# Substitutions in an antibody Fv against a Hymenobacter OmpA family protein

The target is an OmpA family protein from Hymenobacter sp., possibly a single domain of it: MEFNTGQSTFTPAAQRELMQLFDDLVVAGRLKVAVHGYTDNTGNPDKNQQLSETRAEAVAHWLEAKSASAFPAGRVQVYAHGAAEPVATNTTEAGKAANRRVEVVLGN

The starting Fv, numbered sequentially along each chain, is: VH: EVQLVESGGGLVQPGGSLRLSCATSGYTDSLSSIHWVRQAPGKGLEWVASIRLSDGTTNYNQRFKGRFTISLDKSKRTAYLQMNSLRAEDTAVYYCASLYHGQLLYWGQGTLVTVSS VL: DIQMTQSPSSLSASVGDRVTITCRASQSVEQGGFDLLHWYQQKPGKAPKVLISYANVLESGVPSRFSGSGSGTDFTLTISSLQPEDFATYYCQHSSYESYTFGQGTKVEIK

Here is the predicted structure of the unmutated complex.
């Protein structure tokens, strides 16, 4: 799940993606949820770590605000990775945009 | 459930010192932090300081010029606010609050500090 | 630090009225595609409680008459039809990794 800069809140497309994610996670209600935040390679490492944390926290919070009963404290864990683990090249704007993302992992 | 309980408020003379405690219980993850927020009588909320539970990282509202120190007893999940060189304008209800996934979601009941001759 | 200015400082309204409160930041509160601005309600003698996070995400259990909007520096809290339990003081709040700033508050009173 990718979230680009330039929007003050979740875009309509991101909200639709989050709603589908929410429904899937309610069905899988016994599984833990890991939310991983990432950045592109611009800026310094400490700021990238903080930025990736913000992204992951915002997604985790959205799920929890939508249903506290489906997402009790402890079901959702947040992980911040800064610019690590790129999924595309950081040499183009399109590649950087793909790296500015949140990944949601079920299990364990 | 997450619960926070403040203690240590009371009456103190100008120039004096006081230590507030914030005992926490319930779930906290590695990104959780404890905050002190104060409110003078009839006034708004003012953030004072924070401490991250996982690594003890602290941040302060610079308005207090180092007069206040936040600390953590990790084994007891208790945060403290050491207040020195107290002034009349420090009279306020002091709340502790827990940051959870980016917002101050859990709050204590507050403890009153009165600085008066 | 980013300064948060609320308007108005107080207002009087009747049950059923539409109420609008604004919050202006001295600089953008956007980080990582999210506005780090939150709205709190505080009733006399009680601790504040969060109503809206990230400008427009309604907290669990908060009535749908509450909504938030805005981006960057200008934000609005709206109560579409004021109820007796909504008479309280409302705060906007910005968070960063190093500091947290509240607006001065807006008191909503019975007309």
């Amino acid at each position: 799940m990718e979230f680009n800069t330039g929007q003050s809140t979740f875009t309509p497309a991101a909200q639709r993606e989050l709603m589908q994610l929410f429904d899937d996670l309610v069905v899988a209600g016994r599984l833990k949820v890991a939310v991983h935040g990432y950045t592109d390679n611009t800026g310094n490492p400490d700021k990238n770590q903080q930025l990736s944390e913000t992204r992951a926290e915002a997604v985790a919070h959205w799920l929890e605000a939508k249903s506290a009963s489906a997402f009790p404290a402890g079901r959702v864990q947040v992980y911040a990775h800064g610019a690590a683990e790129p999924v595309a090249t950081n040499t183009t704007e399109a590649g950087k945009a793909a790296n500015r993302r949140v990944e949601v992992v079920l299990g364990n | 459930e997450v619960q926070l309980v403040e203690s240590g408020g009371g009456l103190v003379q100008p120039g004096g010192s006081l230590r507030l405690s914030c005992a926490t219980s319930g779930y906290t993850d590695s990104l959780s932090s404890i905050h002190w927020v104060r409110q003078a009588p009839g006034k708004g909320l003012e953030w004072v300081a924070s401490i991250r539970l996982s690594d003890g990282t602290t941040n302060y509202n610079q308005r207090f010029k180092g007069r206040f120190t936040i600390s953590l007893d990790k084994s007891k999940r208790t945060a403290y606010l050491q207040m020195n060189s107290l002034r009349a304008e420090d009279t306020a209800v002091y709340y502790c609050a827990s940051l959870y996934h980016g917002q101050l979601l859990y709050w204590g009941q507050g403890t009153l500090v009165t600085v008066s001759s | 630090d980013i300064q948060m200015t609320q308007s108005p400082s107080s207002l009087s309204a009747s049950v059923g009225d539409r109420v609008t409160i604004t919050c202006r930041a001295s600089q953008s509160v956007e980080q990582g595609g999210f506005d780090l601005l939150h709205w709190y309600q505080q009733k006399p003698g009680k601790a504040p409680k969060v109503l809206i996070s990230y400008a427009n995400v309604l907290e669990s259990g908060v009535p749908s008459r509450f909504s938030g909007s805005g981006s960057g520096t200008d934000f609005t809290l709206t109560i579409s039809s004021l109820q007796p339990e909504d008479f309280a003081t409302y705060y906007c709040q910005h968070s960063s990794y190093e500091s947290y700033t509240f607006g001065q508050g807006t008191k909503v009173e019975i007309k």

All structures and binding outcomes here are computed predictions, not measurements.

## Heavy-chain Y100S

In CDR-H3, Y100 hydrogen-bonds to target E64 and lies against E64 and A73. Can serine, which also carries a hydroxyl, stand in?

The substitution is predicted to be severely damaging, and no reliable binding pose emerges. Serine is probably too short to reach E64 or cover the same surface.

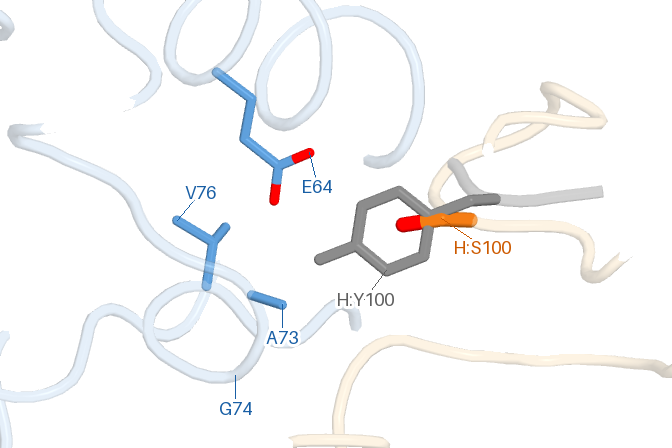
Heavy-chain Y100S near target E64 and A73, with the old side chain gray, the new one orange and target residues blue. Dashes in these pictures mark polar contacts in a single prediction; the discussion ignores those that don't recur across predictions.

## Light-chain F34H

F34 in CDR-L1 nestles among target F10, R55 and A58. Will another aromatic ring do?

The calculation strongly disfavors histidine and cannot place the antibody with confidence. A polar ring likely suits this largely nonpolar patch poorly.

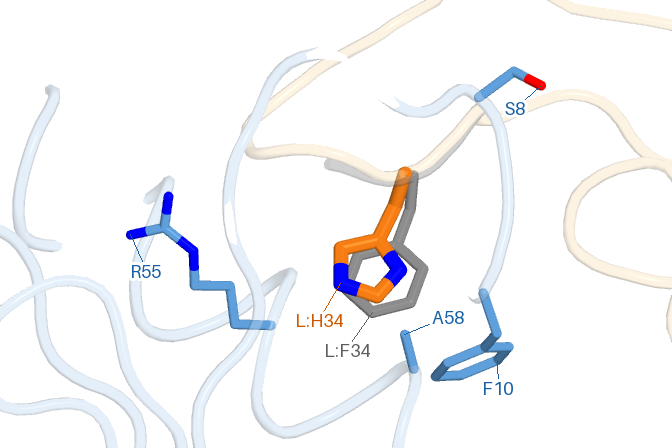
Light-chain F34H overlaid on the earlier pose, with target F10, R55 and A58.

## Light-chain G33A

The neighboring G33 only grazes target N4, Q7, S8 and T9. What does an added methyl group do?

The modelled interaction gets much weaker, leaving no dependable pose. Such faint contacts do not explain this, though the loop may need glycine's small size or backbone freedom.

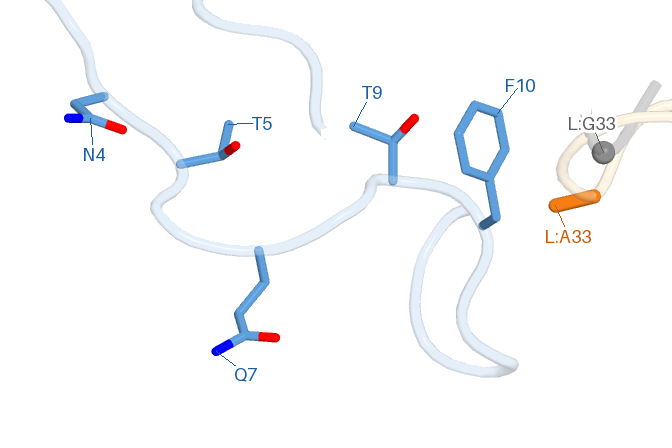
Light-chain G33A beside target N4, Q7 and T9.

## Light-chain L36P

L36, also in CDR-L1, brushes target T54. How does rigid proline fare here?

It is predicted to be tolerated, and the starting design remains the template, the best design so far. Proline makes no consistent target contact, but leucine apparently had little to lose.

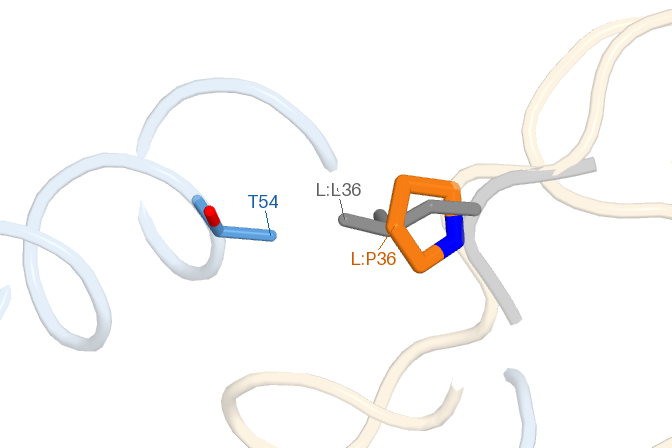
Light-chain L36P near target T54.

## Light-chain Y54R

Y54 in CDR-L2 rests on A58 and H61 of a target helix. Can arginine take over?

This variant is expected to be a far weaker binder, and its pose is uncertain. A flexible, charged side chain is probably a poor replacement for a broad ring lying against the helix.

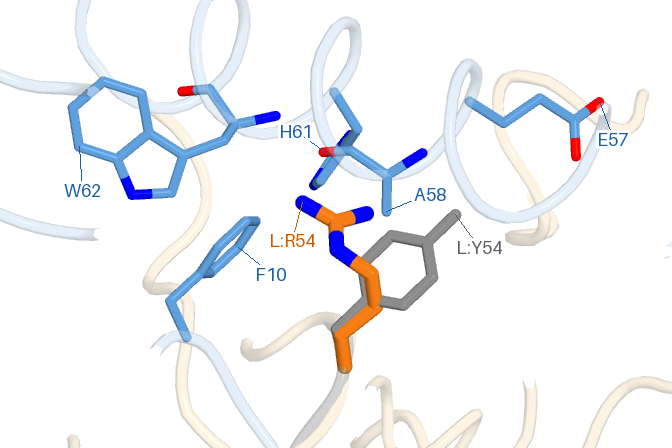
Light-chain Y54R overlaid on the earlier pose, with target A58, H61 and W62.

## Heavy-chain Y27A

Y27 in CDR-H1 covers target A73 and G74 and hydrogen-bonds to Q77. What happens when it shrinks to alanine?

Predicted binding is essentially unchanged, and the template stays. Alanine just skims A73, and the salt bridge from heavy-chain R52 to target E53 also disappears. Both sets of contacts seem dispensable.

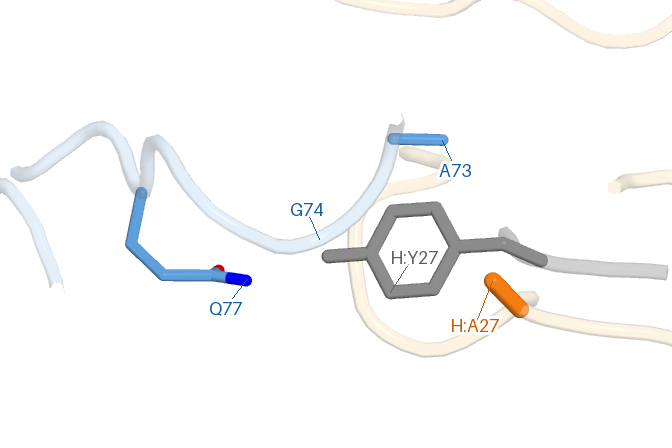
Heavy-chain Y27A with target A73, G74 and Q77.

## Light-chain F34E

How does glutamate do in place of F34, which meets target F10, A58 and the positively charged R55?

It is predicted to impair binding severely, with no trustworthy pose. Any attraction to R55 is probably outweighed by the cost of putting a charge against F10 and A58.

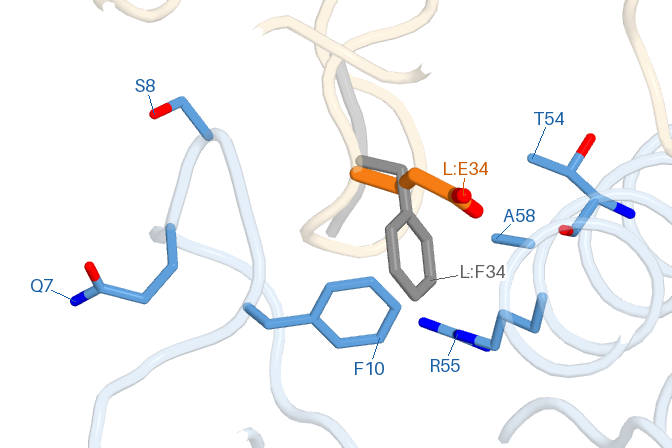
Light-chain F34E overlaid on the earlier pose, with target F10, R55 and A58.

## Light-chain S53R

The framework residue S53 sits against target H61 and hydrogen-bonds to it. Can arginine, another hydrogen-bond donor, serve?

The calculation weighs heavily against it and finds no convincing complex. Serine's short reach implies a close approach to the helix, which arginine would likely crowd.

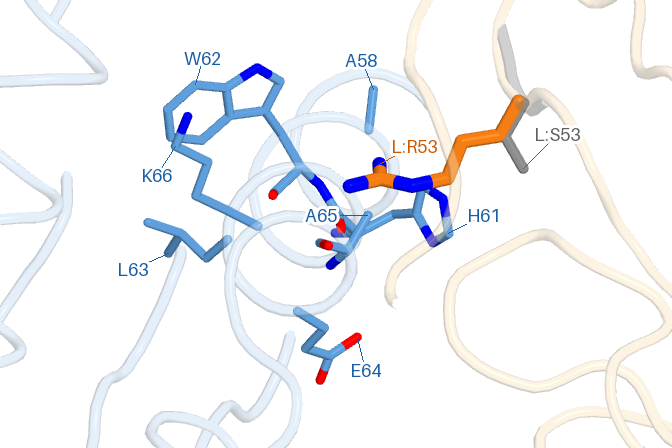
Light-chain S53R overlaid on the earlier pose, with target H61, W62 and E64.

## Heavy-chain D29N

D29 in CDR-H1 makes glancing contact with target Q77. Does removing its charge matter?

The modelled interaction stays about level, so the template is retained. Asparagine touches Q77 just as lightly, suggesting that the charge contributes little. Heavy-chain Y27 loses target A73, and heavy-chain R52 its salt bridge, at no evident cost.

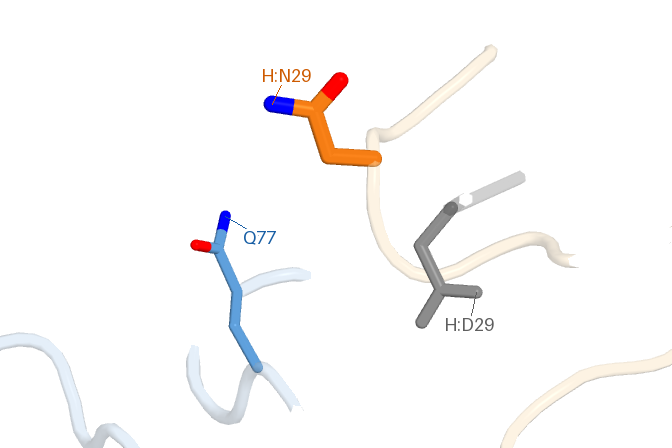
Heavy-chain D29N beside target Q77.

## Heavy-chain H101I

H101 in CDR-H3 lies against target A60, V76 and V78 and hydrogen-bonds to E64. What does isoleucine make of these mostly nonpolar neighbors?

The result is expected to be a much weaker binder, without a credible pose. Isoleucine cannot hydrogen-bond to E64 through its side chain, and its branched shape may fit badly.

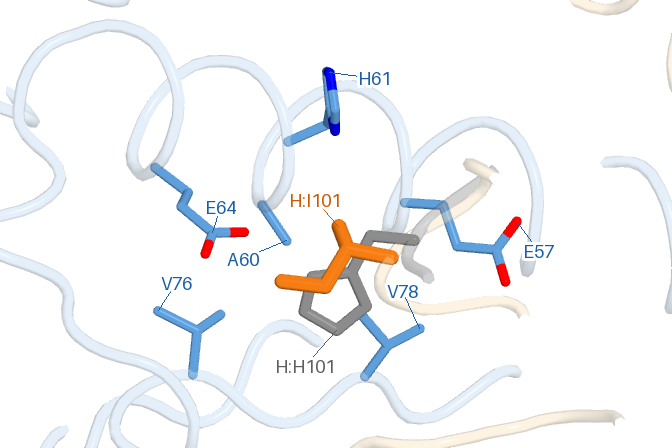
Heavy-chain H101I among target A60, E64, V76 and V78.

## Light-chain Q31L

Q31 in CDR-L1 lightly touches L51 and T54 on the target helix. How does nonpolar leucine compare?

The substitution is predicted to be advantageous, and this design becomes the template. Leucine settles against target L51, plausibly burying hydrophobic surface that glutamine left unused. The gain comes even though heavy-chain R52 loses its salt bridge and heavy-chain Y100 its contact with target A73.

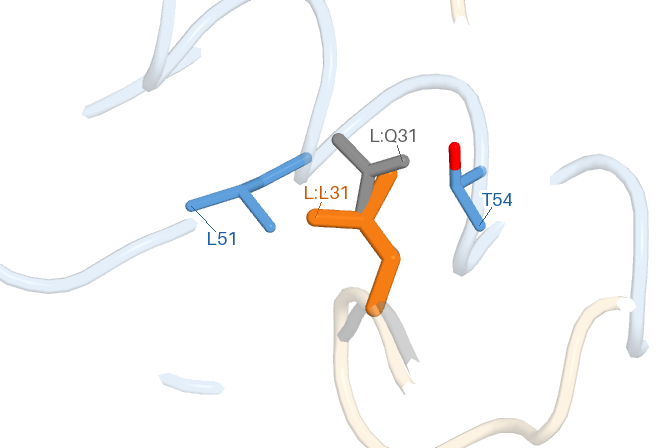
Light-chain Q31L with target L51 and T54.

## Heavy-chain H101R

With light-chain L31 in place, can arginine replace heavy-chain H101 beside target A60, E64, V76 and V78?

It is predicted to be tolerated but is not carried forward. Arginine leans on A60 and H61, forms a salt bridge with E64 and hydrogen-bonds to the V76 backbone. Elsewhere, light-chain Y97 gains hydrogen bonds while light-chain D35 lets go of target S8. Histidine and arginine can both donate a hydrogen bond to E64, which may be what isoleucine lacked.

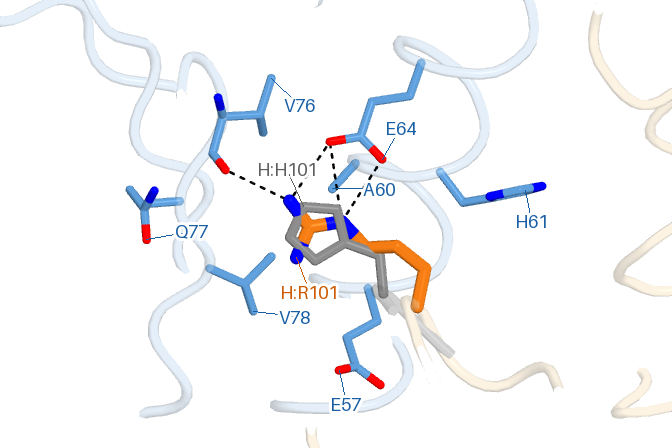
Heavy-chain H101R with target A60, H61, E64 and V76.

## Light-chain F34V

In the current template, F34 contacts target F3 as well as F10, R55 and A58. What follows from swapping it for the smaller valine?

The calculation rates the two about equally, and F34 stays. Valine keeps F3, R55 and A58 and trades F10 for T54. Nonpolar character thus seems more important than a ring, although histidine and glutamate were tried on the earlier template.

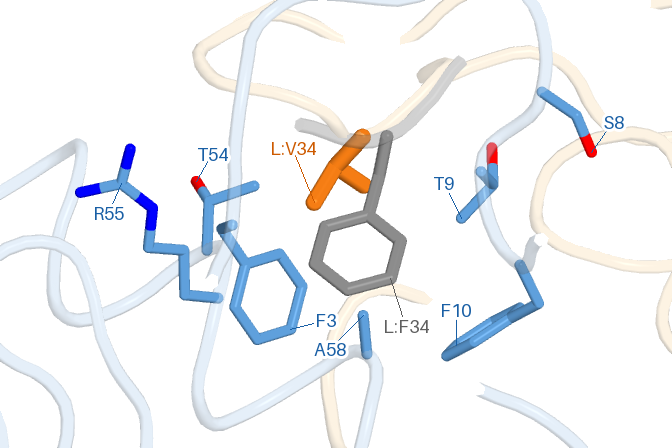
Light-chain F34V among target F3, T54, R55 and A58.

## Heavy-chain Y27H

Y27 still meets target A73, G74 and Q77. How does histidine's smaller ring fare?

Predicted binding hardly moves, and the template is kept. Histidine holds on to A73 alone, giving up the hydrogen bond to Q77. As with alanine, this suggests that the position bears little load.

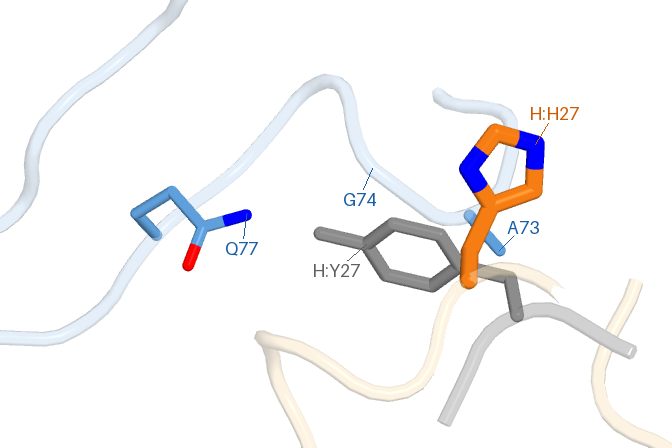
Heavy-chain Y27H near target A73, G74 and Q77.

## Light-chain Y54N

Can short, uncharged asparagine replace Y54 against target A58 and H61?

The modelled interaction gets weaker, so tyrosine stays. Asparagine merely grazes target T54, heavy-chain Q103 loses target H61, and light-chain F34 loses target F10. New heavy-chain hydrogen bonds to target E57, H61 and V76 do not compensate. Together with the arginine trial, this points to a need for the ring's flat surface.

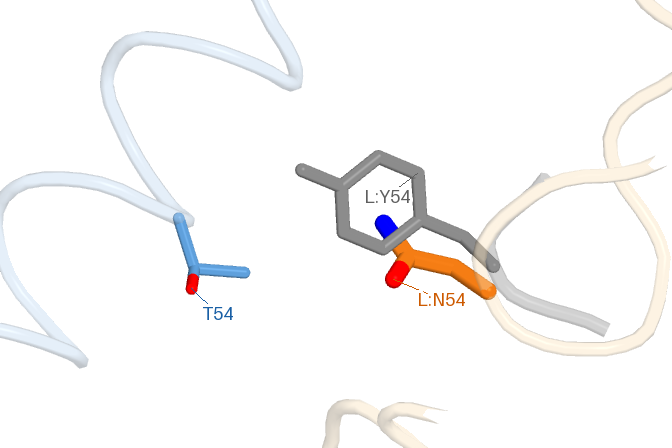
Light-chain Y54N near target T54, with the earlier binder overlaid on the new pose.

## Heavy-chain Q103V

Q103 in CDR-H3 leans on target H61. What does compact, branched valine do there?

Valine is predicted to improve binding and enters the template. It contacts the same H61, while heavy-chain Y100 regains target A73, heavy-chain H101 adds target E57, and light-chain Y97 hydrogen-bonds to the target Q50 backbone. Light-chain D35 loses its hydrogen bond to target S8. Valine may seat the loop more snugly, though its own contacts do not explain the gain.

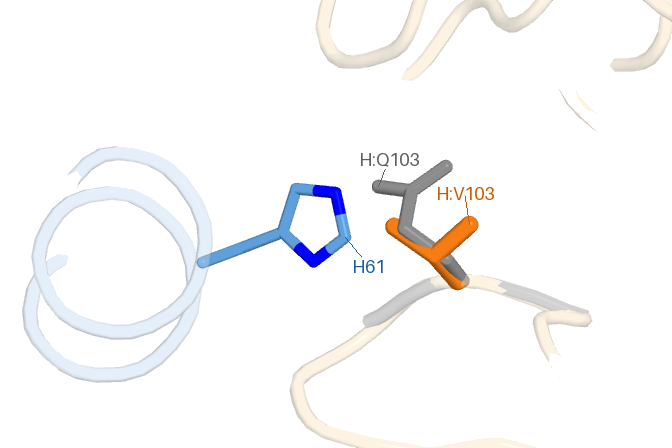
Heavy-chain Q103V against target H61.

## The resulting design

The best design combines light-chain Q31L with heavy-chain Q103V. It has a confidently modelled interface and is expected to be a much stronger binder than the starting Fv.

Its sequence is: VH: EVQLVESGGGLVQPGGSLRLSCATSGYTDSLSSIHWVRQAPGKGLEWVASIRLSDGTTNYNQRFKGRFTISLDKSKRTAYLQMNSLRAEDTAVYYCASLYHGVLLYWGQGTLVTVSS VL: DIQMTQSPSSLSASVGDRVTITCRASQSVELGGFDLLHWYQQKPGKAPKVLISYANVLESGVPSRFSGSGSGTDFTLTISSLQPEDFATYYCQHSSYESYTFGQGTKVEIK

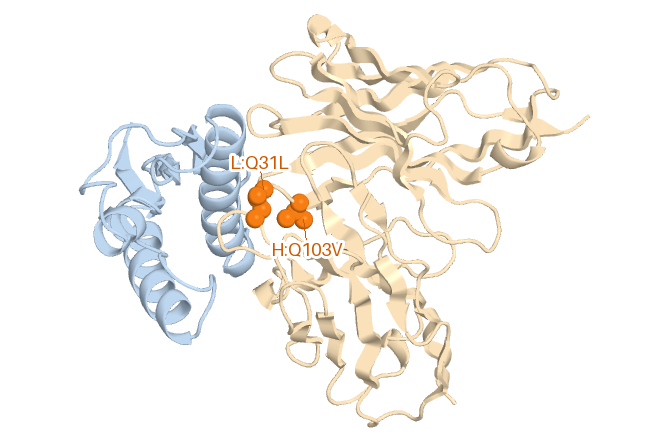
The whole final complex, with the target pale blue, the binder pale orange and the substituted side chains as orange spheres.

## What this target wants

The predictions favor a binder that covers the target helix from Q50 to A65, along with the nearby F10 loop and V76–V78 strand. Around target E64, they favor tyrosine at heavy-chain 100 and a hydrogen-bond donor, histidine or arginine, at heavy-chain 101. Around target H61, they favor tyrosine at light-chain 54, a small serine at light-chain 53 and valine at heavy-chain 103.

In light-chain CDR-L1, the calculation prefers leucine at 31 against target L51, glycine at 33, and nonpolar phenylalanine or valine at 34. Heavy-chain 27 and 29 and light-chain 36 appear more forgiving, and the heavy-chain R52 salt bridge looks optional.

The predictions argue against polar or charged residues at light-chain 34, added bulk at light-chain 33 or 53, loss of the ring at heavy-chain 100 or light-chain 54, and a purely hydrophobic residue at heavy-chain 101.